Tuning a nanobody against the molybdopterin synthase sulfur carrier subunit

The target was the sulfur carrier subunit of molybdopterin synthase from jawed vertebrates, a small protein that delivers sulfur during molybdenum cofactor synthesis. The site lay across several strands, their neighboring loops and a short stretch of helix, where hydrophobic side chains sat among polar and acidic ones.

Target sequence: HFPRCPGSRDRRDVSVLYFARSAELAGLRCETLSVPREITSLQLWEEIVKVHPRLAVIRDQVVFAVRQEYVLLGDQVLVLQPGDEVAIIPPISGG

Starting nanobody sequence: QLQLVESGGGLVQPGGSLRLSCEASGFTDGIRGDAWYRQAPGKQRELVAFIQKNGKTNLADSVKGRFTISRDNAKNTVYLQMNSLRPEDTAIYYCAKIIFRDIYDPASMWGKGTPVTVSS

The two are predicted to dock like this:
């Protein structure tokens, strides 16, 4: 494998949405991040944690949602499109 | 109102199998998928398996190859088949429905849990 030229045509601006505990840990509900176009769900998580280190405490609890697809952290590759929304959905206390 | 009832837990030896069931009664708008979580004593609740509304499934790495999640829409029931059980799988297992009615205000509905003990 050879590296791609960083921060170029292989990156996308995506909206990252935070809910419940993830919003509390991130300190906001929505932001734009520049991430690689092709990225595993675990790598995407690592990109987000670089910006919000407190999120690490819920790593094993969250589900990602991108365009109606809900994925766990792992080796599943995501191909991101401009304007995609990535939701970080932790367990939410109900009744 | 939507209610979730888990069953199928119990005591099992390492290497054994259990099948957990989560029967739903009632309905609510905005259901996006079904999950199984587990919580061991002194630990945070962790996501084990997820099945989307369209039937696509995901499993946590710690259980991949050993557990399977499935759904029977006719019975309103979601299953977690647990094979090759290990002591570290000991936990209370909770089913949940992930609900997304408001784009900024998601919710979850939880069962009361079914205990699973894997021990000699």
């Amino acid at each position: 494998h050879f590296p791609r030229c960083p921060g170029s045509r292989d990156r996308r601006d995506v909206s990252v949405l935070y809910f419940a505990r993830s919003a509390e840990l991130a300190g906001l509900r929505c932001e734009t991040l520049s991430v690689p176009r092709e990225i595993t769900s675990l790598q995407l998580w690592e990109e987000i944690v670089k910006v919000h280190p407190r999120l690490a405490v819920i790593r094993d609890q969250v589900v990602f949602a991108v365009r109606q697809e809900y994925v766990l952290l792992g080796d599943q590759v995501l191909v991101l499109q401009p304007g995609d929304e990535v939701a970080i959905i932790p367990p939410i206390s109900g009744g | 109102q939507l209610q979730l009832v888990e069953s199928g837990g119990g005591l099992v030896q390492p290497g054994g199998s259990l099948r957990l069931s989560c029967e739903a009664s009632g309905f609510t708008d905005g259901i996006r998928g079904d999950a199984w979580y587990r919580q061991a004593p002194g630990k945070q609740r962790e996501l084990v398996a997820f099945i989307q509304k369209n039937g696509k499934t995901n499993l946590a790495d710690s259980v991949k190859g050993r557990f399977t999640i499935s759904r029977d829409n006719a019975k309103n029931t979601v299953y977690l088949q647990m094979n090759s059980l290990r002591p570290e799988d000991t936990a209370i297992y909770y089913c949940a429905k992930i609900i997304f009615r408001d784009i900024y205000d998601p919710a979850s509905m939880w069962g009361k849990g079914t205990p699973v003990t894997v021990s000699s």

All structures and binding outcomes here were computed, not measured. Residues are numbered sequentially along each chain, not by an antibody scheme.

In the starting model, the nanobody used both its framework and its three binding loops, the CDRs. The framework lay against target D60, Q61, V63, L72 and P91. CDR1 and CDR2 gathered around target Y70, while CDR3 reached target L17, F19 and I92. Each round mutated the best design so far, called the parent, and was compared with it.

1. With I103L in CDR3, the predicted association of the nanobody with the target seemed to hold. The isoleucine had only grazed target F19, and the leucine only grazed target E85. One marginal contact replaced another, and the parent was kept.

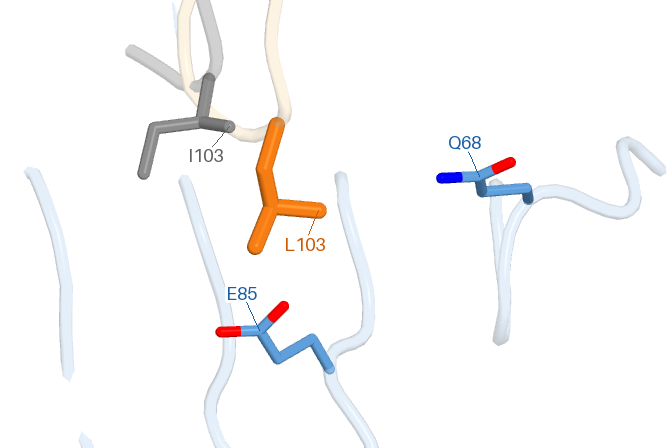
I103L near target Q68 and E85, with the old side chain in gray, the new one in orange and target residues in blue, as in all the close-ups. Here and below, any dashes link polar atoms that lie close in one sampled model; the discussion ignores those that don't recur across predictions.

2. For F50Y in CDR2, the computed binding verdict was unfavorable. The phenylalanine had rested against target Y70, whereas the tyrosine variant could not be placed reliably on the target. The added hydroxyl may have been hard to accommodate in this parent, but there were no dependable new contacts to check that against.

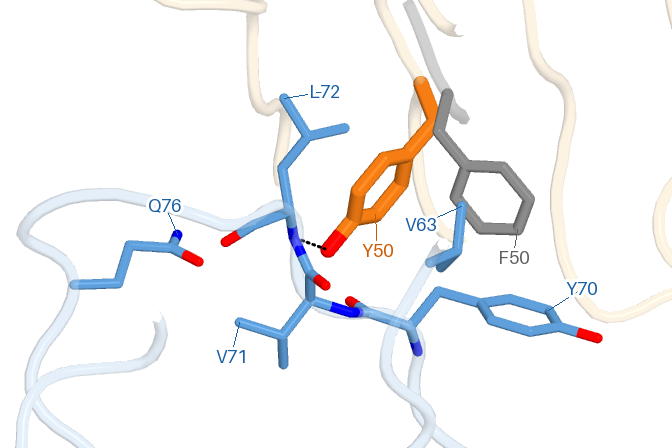
F50Y beside target V63, Y70, L72 and Q76.

3. A variant pairing F50H with D105Y in CDR3 was predicted to come out far behind the parent. Binder F50 had leaned on target Y70 and binder D105 had brushed target F19, but the variant found no convincing binding mode. A more polar ring at 50 might have weakened the aromatic contact, although either mutation could have caused the loss.

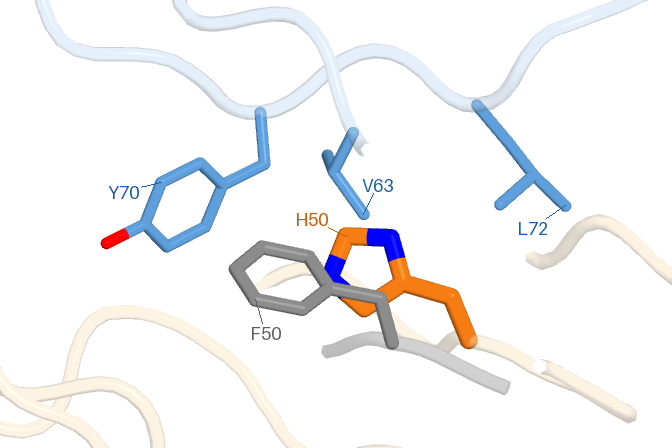
F50H among target V63, Y70 and L72.

4. With L59M in CDR2 and P106V in CDR3, modelled binding was essentially untouched. Position 59 gave up a faint contact with target L72, while the valine kept the proline's contacts with target F19 and I92 and added I89. Elsewhere, binder I98 met target V63, but binder Q44 lost a hydrogen bond and binder Q52 left target E69. The gains and losses may have cancelled, and neither mutation was kept.

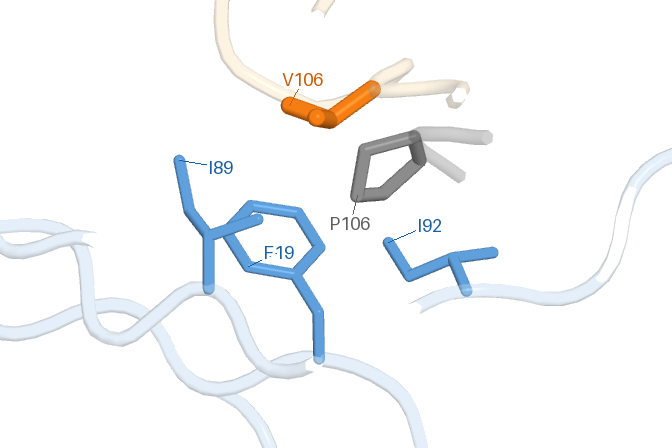
P106V against target F19, I89 and I92.

5. The CDR3 pair F100K and P106V, computed against the parent, was negative for binding. Binder F100 had made no lasting contact, binder P106 had sat on target F19 and I92, and the variant's placement was uncertain. Since the valine had been tolerated in round 4, suspicion fell on the charged lysine, though it was not tested alone.

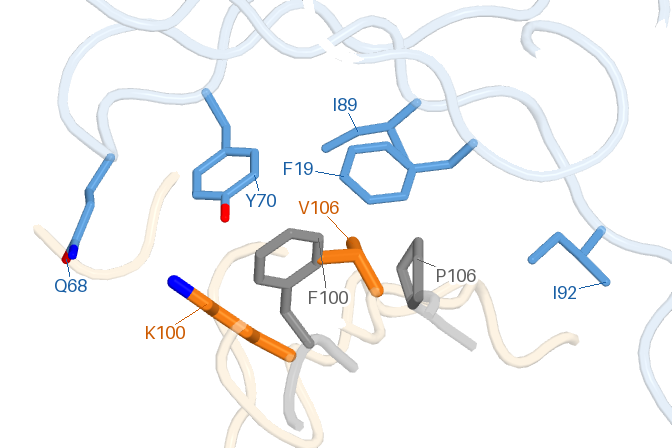
P106V and F100K with target F19, Q68, Y70, I89 and I92.

6. The modelled complex bearing F100L was likely no tighter or looser than the parent's. Unlike the phenylalanine, the leucine settled against target Y70. Binder I98 also reached Y70 and binder I103 reached target L17 and E85, while binder S108 came off target I92. The extra contacts brought no clear benefit, so the parent stayed.

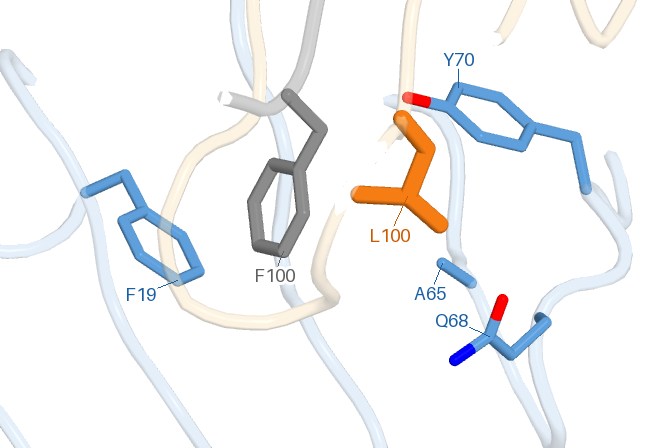
F100L near target F19, A65, Q68 and Y70.

7. With D102S in CDR3, the predicted association appeared unchanged. Neither side chain stayed in touch with the target, which probably explained why removing the charge mattered little. Binder I103 gained target L17, while binder Q52 and S108 lost their contacts with target E69 and I92, respectively. The mutation was dropped.

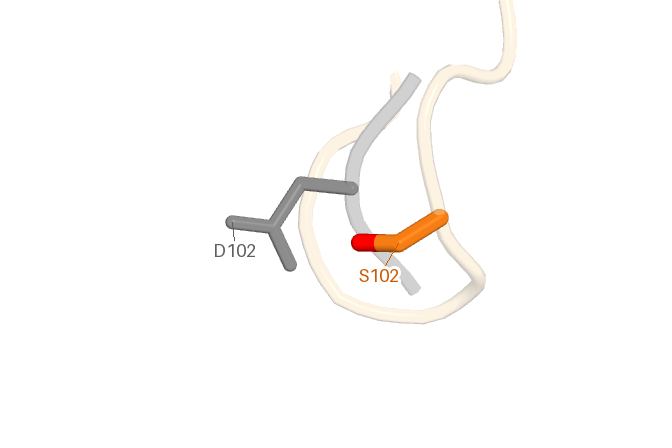
D102S, with the old binder laid onto the new pose and no target residue close enough to draw.

8. For F50V together with S108G in CDR3, the predicted verdict on binding was unfavorable. Binder F50 had contacted target Y70, and binder S108 had contacted target I92. The variant gave no trustworthy structure of the complex. Both mutations shrank side chains at the interface, so lost packing was a plausible cause, but their effects could not be separated.

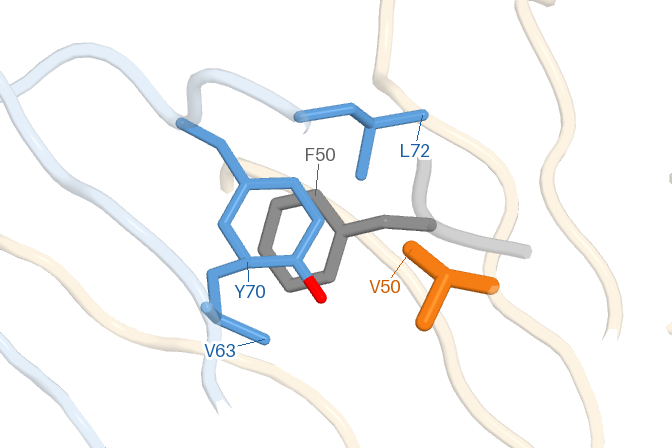
F50V near target V63, Y70 and L72.

9. The combination of L59I and S108I was expected to finish behind the parent. Binder L59 had skimmed target L72, and the small S108 had fitted against target I92. A branched isoleucine might have crowded the latter spot, though with two mutations and no well-defined pose this remained a guess.

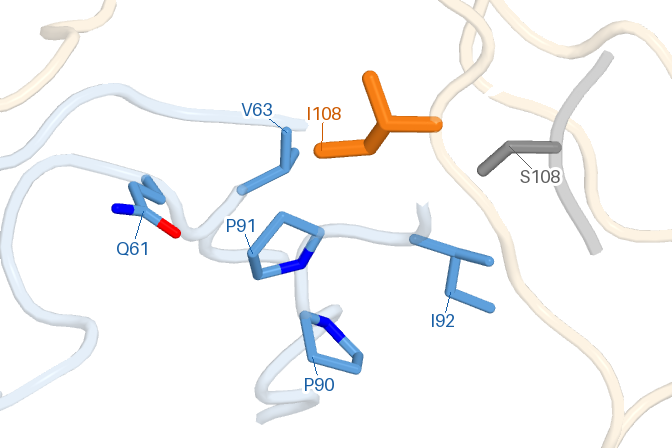
S108I with target Q61, V63, P90, P91 and I92.

10. Making Y104E in CDR3 compromised predicted binding. The tyrosine had lain against target L17, and the glutamate variant had no reliable placement. A leucine offers a nonpolar surface that suits a ring better than a carboxylate, and the nearby target E85 may also have repelled the new charge. The starting design was still the parent.

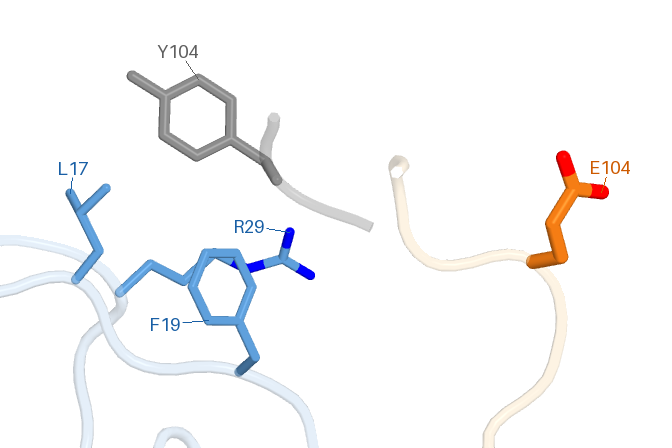
Y104E near target L17, F19 and R29, with the variant laid onto the earlier design's pose.

11. Computed against the parent, N58S in CDR2 with I98L in CDR3 was positive for binding. The serine kept the asparagine's contact with target L72. The isoleucine had hardly reached target I89, whereas the leucine packed against target Y70, and binder F100 now met target A65 and Q68. Binder K56 traded its salt bridge with target E69 for a hydrogen bond to target Q76, while binder L47 and Q52 lost packing against target V63 and Y70, respectively. A better seating of CDR3 may have outweighed the losses, but neither mutation could be credited alone. Both were carried forward.

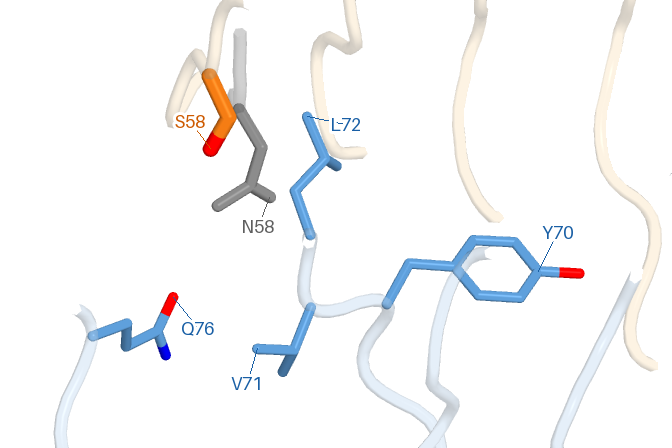
N58S beside target Y70, V71, L72 and Q76.

12. The complex with F50Y added to this new parent was predicted to be tighter. Both rings lay against target Y70 and L72, so the differences arose elsewhere. Binder R32 gained a salt bridge with target E69 and a hydrogen bond to the backbone of target Q68, and binder L47 regained target V63. Binder Y37 and R45 lost hydrogen bonds to target Q61. The same mutation had hurt in round 2, which suggested that the changes at 58 and 98 had created a setting that suited the hydroxyl. F50Y joined the parent.

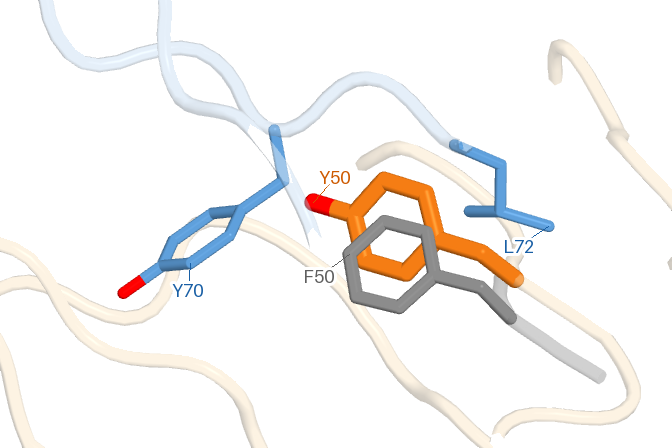
F50Y against target Y70 and L72.

13. With S58G, the modelled association seemed to deteriorate. The serine had nestled against target L72, which glycine scarcely reached. Some hydrogen bonds returned elsewhere, but binder I99 lost its backbone hydrogen bond to target Y70 and binder F100 left target I89. Removing the side chain may have cost local packing and shifted the way CDR3 sat. The serine stayed.

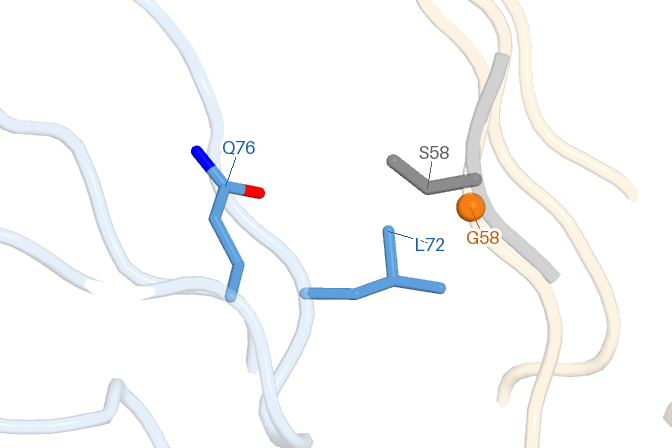
S58G near target L72 and Q76.

14. For F100L on the current parent, the computed verdict was strongly favorable. The phenylalanine had spread across target A65, Q68, Y70, A87 and I89. The leucine kept A65, Q68 and Y70, and binder I103 moved onto target A65 and A87, although binder R32 lost a hydrogen bond to target Q68. The smaller side chain probably let its neighbor share this patch. That would also fit the neutral result of round 6, whose parent did not have F100 pressed against the target. The mutation was adopted.

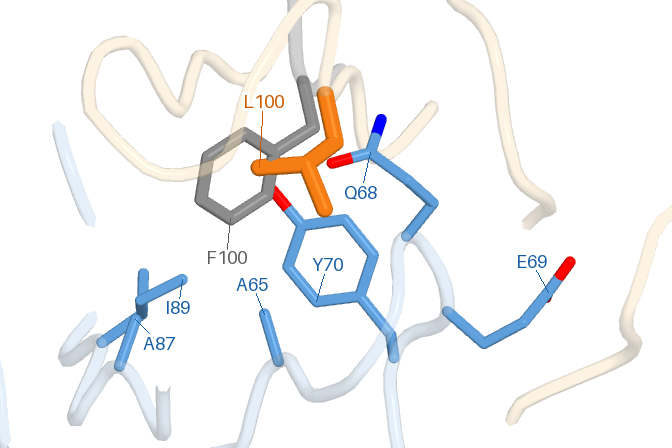
F100L among target A65, Q68, Y70, A87 and I89.

15. L100M was predicted to come out level with the parent. Methionine covered target A65, Q68 and Y70 as leucine had, and also touched target E69. Another nonpolar side chain of similar size apparently did the same job, and the leucine was retained.

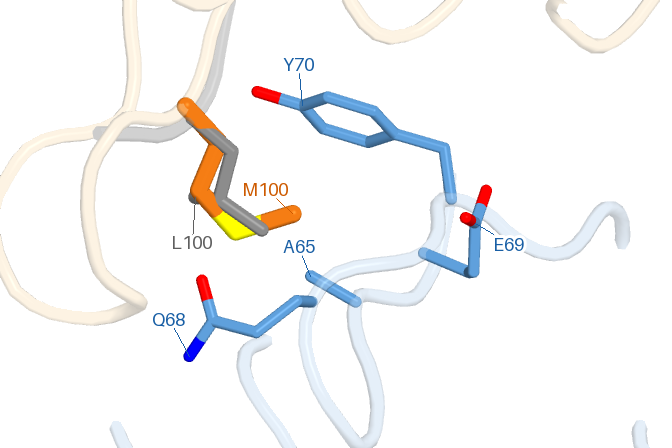
L100M with target A65, Q68, E69 and Y70.

16. Making P106S severely compromised modelled binding. The proline had fitted against the hydrophobic cluster of target F19, I89 and I92, whereas serine made only glancing contact with target Y70, I89 and I92. Binder Y104 also lost its packing against target E85. Because valine had been tolerated here in round 4, on an earlier parent, the loss of nonpolar bulk seemed a likelier cause than the loss of proline's rigidity. The proline stayed.

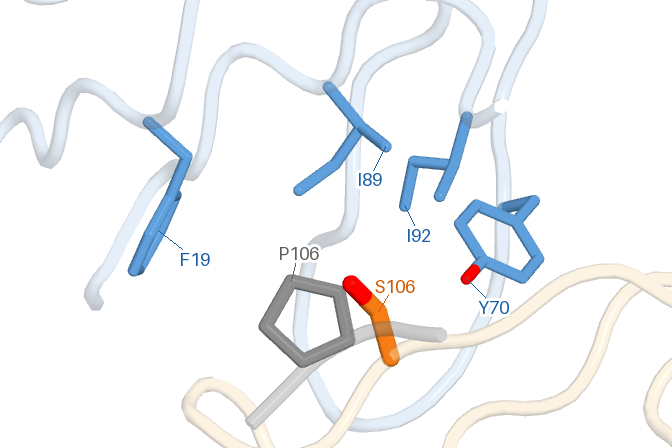
P106S near target F19, Y70, I89 and I92.

17. Y104H, computed against the parent, was flat for binding. Like tyrosine, histidine rested on target L17 and hydrogen bonded to target E85, and binder S108 gained a backbone hydrogen bond with target G94. A ring able to donate a hydrogen bond seemed sufficient, something the glutamate of round 10 could not offer. The parent was unchanged.

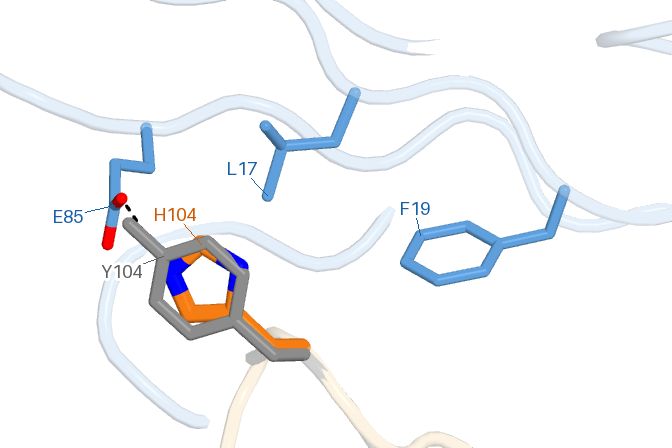
Y104H beside target L17, F19 and E85.

18. The complex bearing L100D was predicted to be far looser than the parent's. The leucine had covered target A65, Q68 and Y70, and the aspartate variant could not be positioned with any certainty. Burying a charge on that surface, close to the acidic target E69, was probably costly. The mutation was discarded.

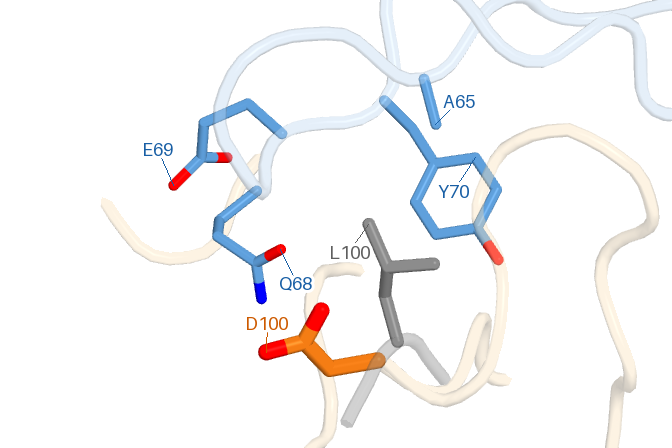
L100D near target A65, Q68, E69 and Y70, with the variant laid onto the earlier design's pose.

The best design overall came from round 14 and carried F50Y, N58S, I98L and F100L. Its predicted binding was far better than that of the starting nanobody, and its interface was modelled with confidence.

Final nanobody sequence: QLQLVESGGGLVQPGGSLRLSCEASGFTDGIRGDAWYRQAPGKQRELVAYIQKNGKTSLADSVKGRFTISRDNAKNTVYLQMNSLRPEDTAIYYCAKLILRDIYDPASMWGKGTPVTVSS

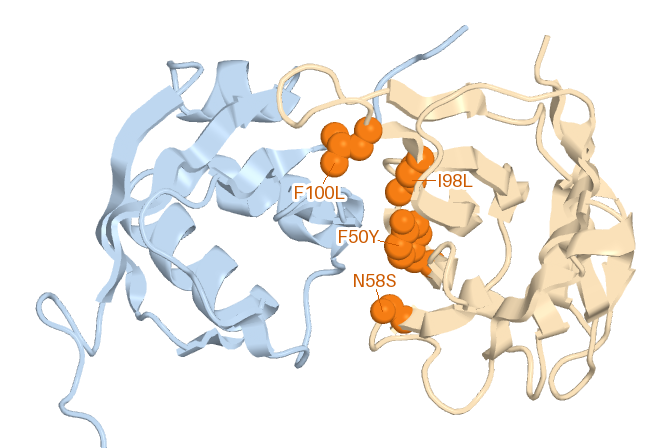
The whole final complex, with the target in pale blue, the binder in pale orange and the side chains that differ from the start as orange spheres.

Taken together, the predictions favored a binder that surrounded target Y70. In the final model, binder R32, Y50, L98 and L100 all lay against it, and the backbone of binder I99 hydrogen bonded to it. Position 50 did best with a large aromatic ring, with tyrosine preferred only once S58 and L98 were present. Position 100 then suited a medium nonpolar side chain, leucine or methionine, and leucine appeared to leave room for binder I103 on target A65 and A87. Both preferences depended on the parent, so a mutation that disappointed once was worth retesting after the interface had changed.

Around that center, the predictions favored a small side chain at binder 58 against target L72, a hydrogen-bonding ring at 104 by target L17 and E85, and a compact nonpolar residue at 106 on target F19, I89 and I92. The binder's framework residues L47 and W110, never mutated, added packing and hydrogen bonds to the target backbone. The changes to avoid were glycine at 58, aspartate and possibly lysine at 100, glutamate at 104 and serine at 106. Histidine or valine at 50 and glycine or isoleucine at 108 also appeared in variants predicted to bind worse, but only alongside other mutations, so the case against them was less certain.